Student: The target is a YbjN domain-containing protein from an unclassified Sphingomonas.

Target sequence: MSWFRITAMAAVATACALPAAAQTINVRDPELVAELLRKEGYQAKVDEKKEGEDPVITSAAAGSTFGIYFYNCEKGKNCQSVQFYAGFQKPKMDLARANAWNRDKRFGRAYIDKDGDAALEMDVNVEPGGMPRELFADSLNIWSDLIGEFRTRVYAAE

Starting minibinder: QFIFSDSIELEEVEESEDAFKEMMEEAAENGSEDGELFAAGNPEEIQEMFENFLLVQKRKKER

Predicted complex (target, then binder):
Amino acid sequence: MSWFRITAMAAVATACALPAAAQTINVRDPELVAELLRKEGYQAKVDEKKEGEDPVITSAAAGSTFGIYFYNCEKGKNCQSVQFYAGFQKPKMDLARANAWNRDKRFGRAYIDKDGDAALEMDVNVEPGGMPRELFADSLNIWSDLIGEFRTRVYAAE
Amino acid sequence: QFIFSDSIELEEVEESEDAFKEMMEEAAENGSEDGELFAAGNPEEIQEMFENFLLVQKRKKER
Repeated sequence: MSWFRITAMAAVATACALPAAAQTINVRDPELVAELLRKEGYQAKVDEKKEGEDPVITSAAAGSTFGIYFYNCEKGKNCQSVQFYAGFQKPKMDLARANAWNRDKRFGRAYIDKDGDAALEMDVNVEPGGMPRELFADSLNIWSDLIGEFRTRVYAAE
Repeated sequence: QFIFSDSIELEEVEESEDAFKEMMEEAAENGSEDGELFAAGNPEEIQEMFENFLLVQKRKKER
């Protein structure tokens, strides 16, 4: 039995690991958010069409394409909030089922838009100081779970 | 090649198709190993992702 060294490596270094956390990603900067998405295993395409326009990142999760819309940016950076959005064409979900989603689920909101497409949105306020990288990564995981469940309900026959 | 919504003009569909293909190629580079989204996905799944993408592009323009 040669595993008596396990106790020596256990906890000490992990308790002291906080200096790296001081390099939090500024989630108010869209390019840094895109890098975070890629590190977490999501695709990310930043789409800045014109100087001064608020950026959009296109990504995918749970088999659905979605967007991250930045709002109230200063020259494409220092944005005040972000919104996750996914749209689904030709939903089988009616207004009553969309309302049931909003009654029963946290974090995301749903609606059927004027064109008859279903939408799921989640807003994150990142002003004034932004948000820690790990908190944003957790928000992304929440969104991924929501979008997968929402897609299932949108096309469920009922 | 792709189905398009009544609310989206043909010219926008063609531009979006090119952008979508570029995104899918980049995804194969970055996150395809995680992803169910590119494992030689069946045409129906790819079409649905494109339909989602069209709505993302429409929302960007309406913002």

Tutor: All structures and outcomes here are computed, and none has been measured.

Student: What happens if the binder changes glutamate 26 to aspartate, glutamate 48 to methionine and valine 56 to leucine?

Tutor: Glu26 grazes target Ala44 and Lys45, Glu48 forms a salt bridge with target Arg151, and Val56 rests on target Phe66 and Gly67. The predicted effect is neutral, so the starting design stays. Asp26 pairs with Lys45, Met48 trades its salt bridge for nonpolar contact with target Phe88 and Tyr155, and Leu56 reaches target Tyr85. Gains and losses may cancel.

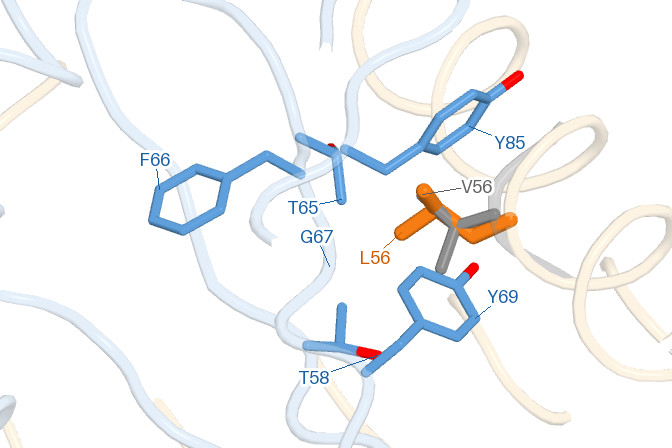
Valine 56 to leucine near target Phe66, Gly67 and Tyr85, with the old side chain gray, the new one orange and target residues blue. These views use one predicted model apiece and draw its polar contacts as dashes; the text goes by what most predictions agree on, which may be fewer bonds.

Student: What about lysine 58 to aspartate, arginine 59 to asparagine and arginine 63 to histidine?

Tutor: In the binder's third helix, Lys58 pairs with target Asp115 and Asp117, and Arg59 with target Glu121. Just beyond, Arg63 hydrogen-bonds to the target backbone. The modelled interface deteriorates, and the binder shifts position. Asn59 and His63 still touch target tyrosines, but those salt bridges and backbone bonds disappear. This acidic surface probably prefers long, positive side chains.

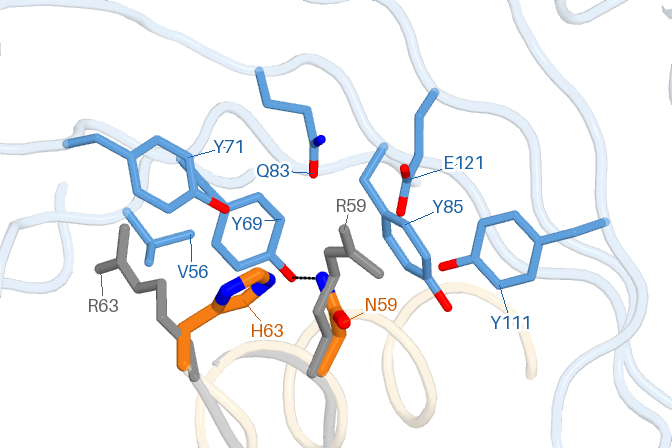
Arginine 63 to histidine and arginine 59 to asparagine, near target Tyr69, Tyr71 and Glu121.

Student: And leucine 55 to phenylalanine, valine 56 to isoleucine and lysine 60 to alanine?

Tutor: Leu55 lies against target Gly87, Phe88, Gln89 and Asp117, Val56 covers target Gly67, and Lys60 pairs with target Asp47. The calculation disfavors this variant. Phe55 and Ile56 add contact with target Tyr85 and Thr65, respectively, but Ala60 cannot form a salt bridge, and binder Lys58 loses Asp117. The lost charge pairs may outweigh the extra packing.

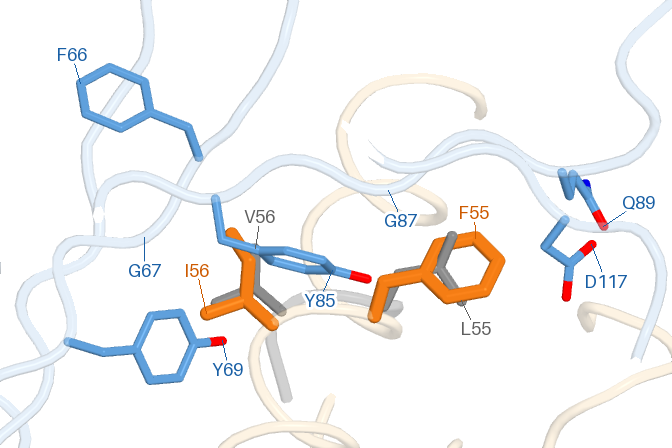
Leucine 55 to phenylalanine and valine 56 to isoleucine, near target Gly67, Tyr85 and Gly87.

Student: How do glutamate 22 to leucine, glutamate 26 to threonine and phenylalanine 53 to methionine fare?

Tutor: In the first helix, Glu22 pairs with target Lys45, which Glu26 brushes. Phe53 sits on target Thr58 and Thr65. The predicted effect is strongly negative, and the binder has no reliable placement. Losing both acids near Lys45 could matter, as could replacing a rigid ring with a flexible chain.

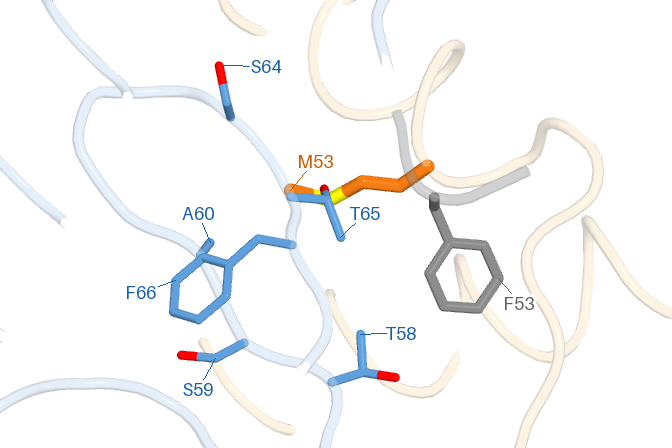
Phenylalanine 53 to methionine, superimposed on the earlier pose near target Thr58 and Thr65.

Student: Suppose we take asparagine 30 to serine, asparagine 52 to aspartate and valine 56 to isoleucine?

Tutor: Asn30 has no lasting target contact, Asn52 hydrogen-bonds to the backbone of target Thr65 and Gly87, and Val56 covers target Gly67. This is expected to be a weaker binder. Ser30 stays uninvolved and Ile56 broadens its packing, but Asp52 keeps only the Thr65 bond. An amide both donates and accepts hydrogen bonds, whereas aspartate's charged side chain only accepts, which may explain the loss.

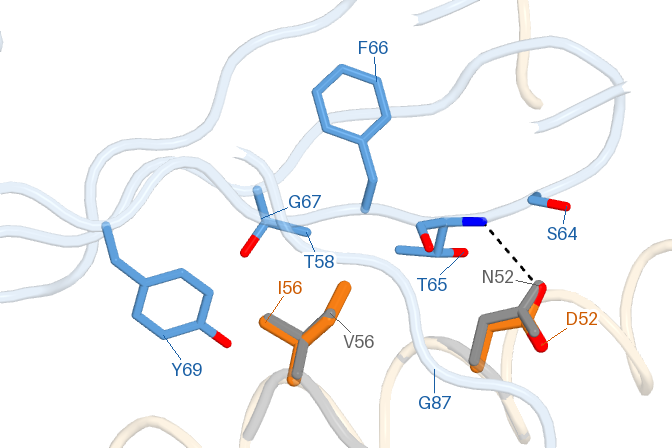
Valine 56 to isoleucine and asparagine 52 to aspartate, near target Thr65, Gly67 and Gly87.

Student: What of glutamate 36 to asparagine, leucine 55 to glycine and lysine 60 to arginine?

Tutor: Glu36, in the second helix, is clear of the target. Leu55 covers target Gly87 and Phe88, and Lys60 pairs with target Asp47. The modelled interface deteriorates sharply, leaving no dependable pose. Gly55 is my main suspect, since glycine removes the packing side chain and tends to loosen helices.

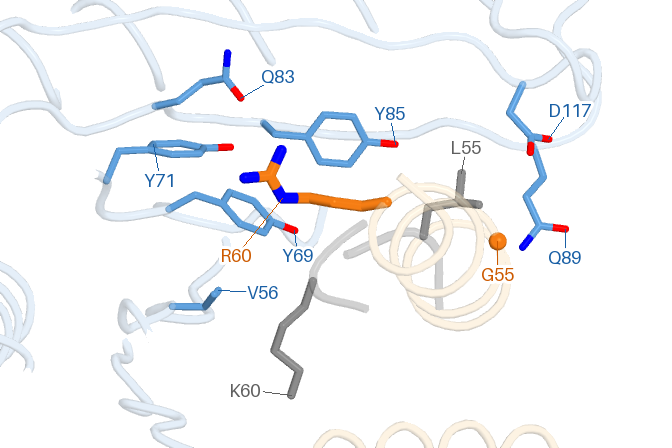
Lysine 60 to arginine and leucine 55 to glycine, overlaid on the earlier pose near target Val56, Tyr85 and Gln89.

Student: How about glycine 31 to valine, phenylalanine 53 to leucine and arginine 63 to isoleucine?

Tutor: Gly31 is in a loop, free of the target. Phe53 touches target Thr58 and Thr65, and Arg63 bonds to the backbone of target Asp54, Pro55 and Phe70. The predicted effect is negative. Val31 adds no contact, Leu53 misses Thr58, and Ile63 touches target Tyr69 and Tyr71 without those hydrogen bonds. Shorter reach and lost polarity are plausible causes.

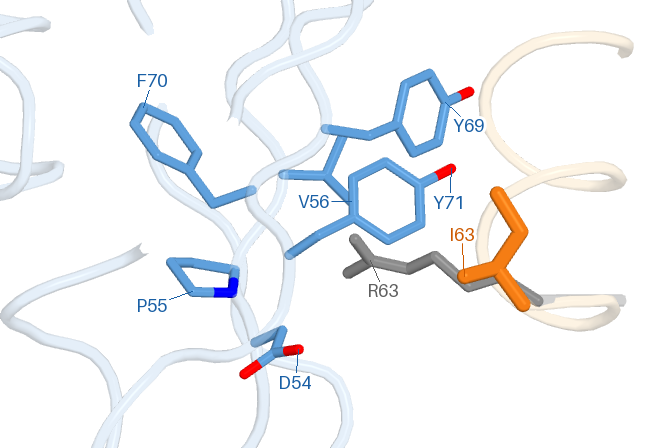
Arginine 63 to isoleucine, near target Asp54, Tyr69, Phe70 and Tyr71.

Student: And serine 5 to lysine, valine 56 to isoleucine and arginine 59 to histidine?

Tutor: Ser5, in a loop, skims target Gln89, and Val56 covers target Gly67. Arg59 lies on target Tyr69 and Tyr85, bonding to target Gln83, Tyr111 and Glu121. The calculation has no real preference, so the starting design remains the best design so far. His59 keeps Tyr69, Tyr85 and Gln83 but loses Tyr111 and Glu121. Ile56 adds target Thr65, and Lys5 pairs with target Asp117, perhaps compensating.

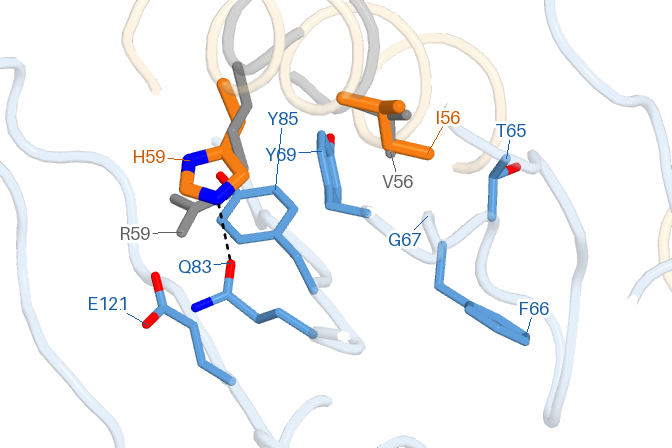
Valine 56 to isoleucine and arginine 59 to histidine, near target Thr65, Tyr69, Gln83 and Glu121.

Student: What comes of serine 7 to tyrosine, asparagine 52 to serine and leucine 54 to histidine?

Tutor: Ser7 touches target Asp115, Asn52 links the backbone of target Thr65 and Gly87, and Leu54 only grazes target Gln89. A much weaker binder is expected, with no trustworthy pose. Serine may be too short to span Asn52's partners, though the other swaps could contribute.

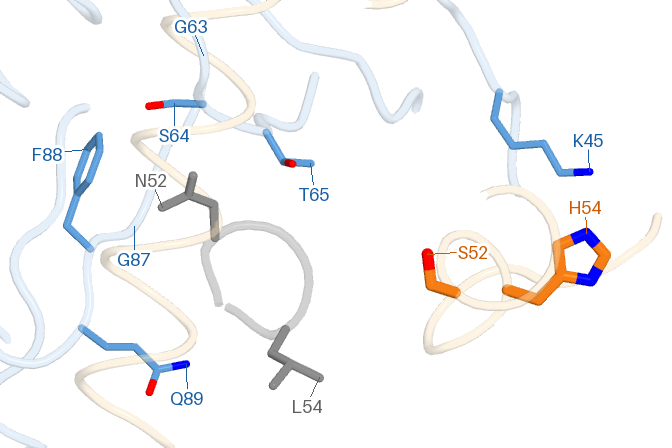
Asparagine 52 to serine and leucine 54 to histidine, placed on the earlier pose near target Thr65, Gly87 and Gln89.

Student: What about methionine 23 to phenylalanine, valine 56 to isoleucine and arginine 59 to lysine?

Tutor: Met23, in the first helix, rests on target Gln43 and Thr58. Val56 covers target Gly67, and Arg59 pairs with target Glu121. The modelled interface improves, and all three swaps enter the best design so far. Phe23 also reaches target Lys45 and Ser59, Ile56 adds target Thr65 and Tyr85, and Lys59 preserves the salt bridge. Broader packing with the charge retained probably helps, although Ile56 also appears in unimproved variants.

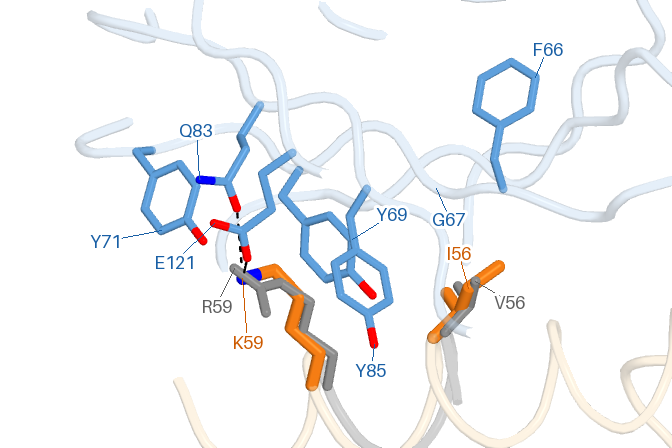
Valine 56 to isoleucine and arginine 59 to lysine, near target Gly67, Tyr69, Tyr85 and Glu121.

Student: From there, what about serine 32 to tyrosine, glutamate 33 to leucine and leucine 54 to phenylalanine?

Tutor: Neither Ser32, in a loop, nor Glu33, in the second helix, holds the target, and Leu54 skims target Gln89. This variant is disfavored by the calculation. Leu33 and Phe54 add little. Tyr32 settles on target Gln43 and Thr58, while binder Phe23 loses both, suggesting that the rings compete for one patch.

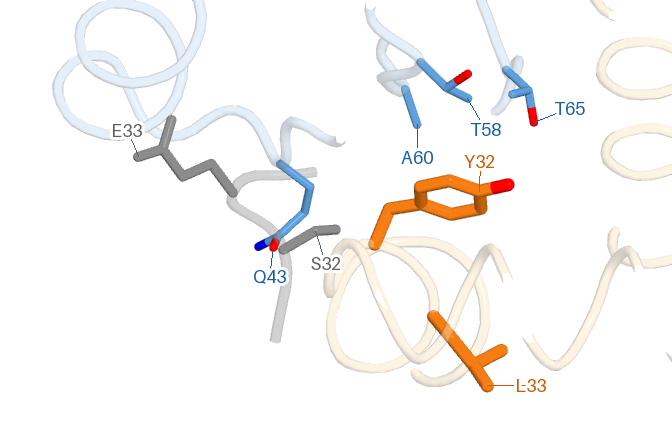
Serine 32 to tyrosine and glutamate 33 to leucine near target Gln43 and Thr58, with the old binder superimposed on the new pose.

Student: And alanine 27 to serine, glutamate 51 to aspartate and leucine 54 to phenylalanine?

Tutor: Ala27 touches target Gln43, Glu51 lies against target Gln89 with a backbone hydrogen bond, and Leu54 brushes that same residue. The predicted effect is heavily negative, and no convincing pose emerges. Serine and aspartate suit helices less well than the residues they replace, but the contacts don't explain so large a drop.

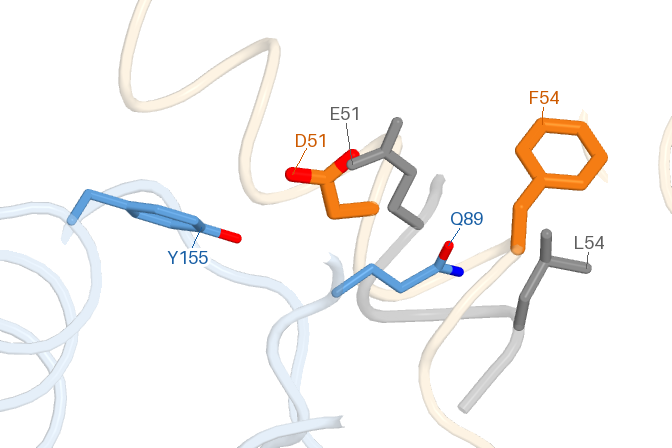
Glutamate 51 to aspartate and leucine 54 to phenylalanine, overlaid on the earlier pose near target Gln89 and Tyr155.

Student: How do phenylalanine 23 to alanine, leucine 55 to proline and arginine 63 to glutamine do?

Tutor: Phe23 covers the patch around target Thr58, Leu55 the one around target Gly87, and Arg63 bonds to the target backbone. The calculation strongly disfavors this variant and cannot place it reliably. Alanine removes a broad ring, proline disrupts helices and glutamine drops a charge, so the damage may be spread across the interface.

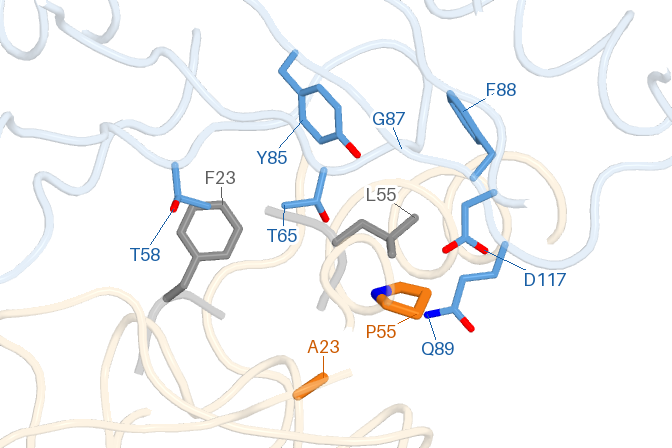
Leucine 55 to proline and phenylalanine 23 to alanine, placed on the earlier pose near target Thr58, Tyr85 and Gly87.

Student: What about serine 5 to arginine, serine 32 to threonine and aspartate 34 to proline?

Tutor: None of these holds a lasting target contact in the best design so far. The variant is expected to be a stronger binder, and all three swaps carry forward. Arg5 pairs with target Asp117, Thr32 hydrogen-bonds to target Gln43, and Pro34 rests on Gln43 and target Ala60. Binder Asn30 and Glu33 also engage, though some contacts with target Lys45 fade. Proline near the start of the second helix may steady this region, but no swap is isolated.

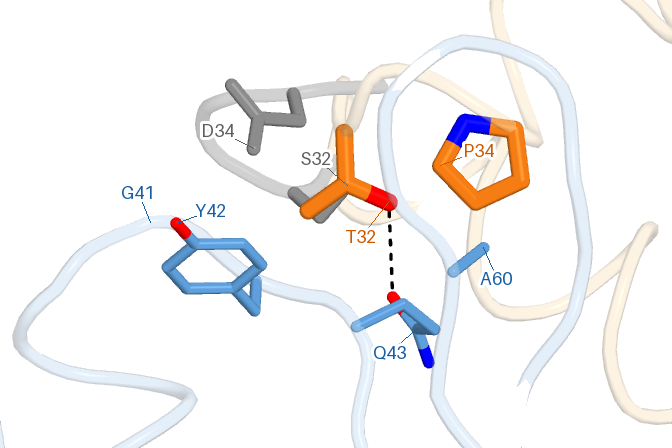
Serine 32 to threonine and aspartate 34 to proline, near target Gln43 and Ala60.

Student: And alanine 27 to valine, glutamate 51 to methionine and leucine 55 to methionine?

Tutor: Ala27 touches target Gln43, Glu51 now pairs with target Lys90, and Leu55 spans target Tyr85 and Gly87 through Gln89. The modelled interface deteriorates badly. Met51 loses the salt bridge, Met55 misses target Phe88, and Val27 leaves Gln43. Binder Phe23 also loses most of its packing, so valine's bulk may be displacing the first helix.

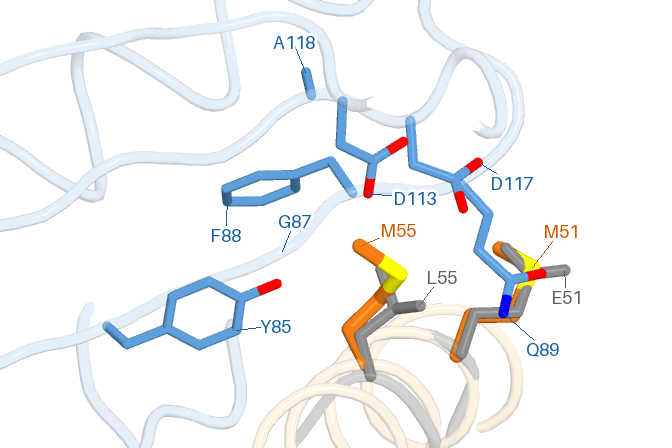
Leucine 55 to methionine and glutamate 51 to methionine, near target Tyr85, Phe88 and Gln89.

Student: What about glutamate 25 to arginine, alanine 27 to glycine and lysine 60 to alanine?

Tutor: Glu25 is clear of the target, Ala27 touches target Gln43, and Lys60 pairs with target Asp47 while lying on target Val56. The predicted effect is negative. Arg25 finds no partner, Gly27 trades packing for a backbone bond to Gln43, and Ala60 loses the salt bridge. That loss recurs in both Ala60 variants, making it a likely contributor.

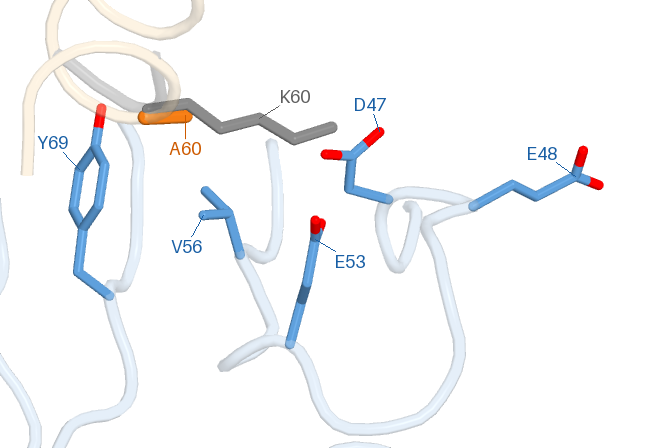
Lysine 60 to alanine, near target Asp47, Val56 and Tyr69.

Student: Which design is best overall?

Tutor: The one with Arg5, Phe23, Thr32, Pro34, Ile56 and Lys59, which the calculation strongly favors over the start, with a confidently modelled interface.

Its sequence: QFIFRDSIELEEVEESEDAFKEFMEEAAENGTEPGELFAAGNPEEIQEMFENFLLIQKKKKER

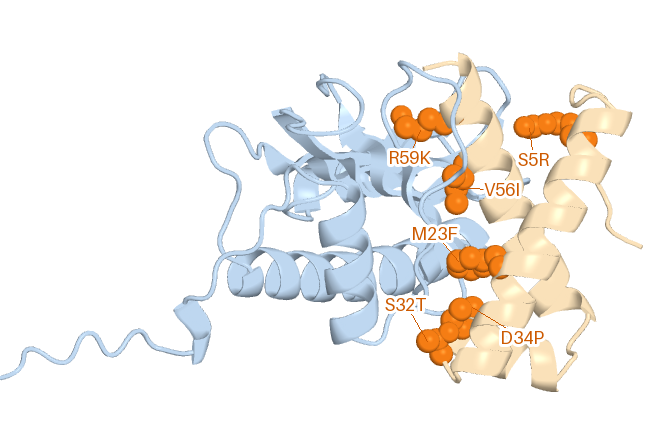
The final complex, with the target pale blue, the binder pale orange and side chains that differ from the start as orange spheres.

Student: So what does this target want from a binder?

Tutor: The predictions favor a helix lying across the target's strands, with binder Asn52 bonding to their backbone, aromatic Phe53 beside it, and branched, nonpolar Leu55 and Ile56 covering target Gly87 and Gly67. They favor positive side chains at binder positions 5, 58, 59 and 60, facing target Asp117, Asp115, Glu121 and Asp47. Binder Arg63 supplies backbone hydrogen bonds, and binder Glu51 meets target Lys90. Around target Gln43, they favor a ring at binder position 23, small Ala27, and compact Thr32 and Pro34.

Since the swaps come in groups, each preference is an inference. The predictions argue against glycine or proline at binder position 55, replacing Asn52, crowding Phe23, and stripping positive charge from the binder's C-terminal end.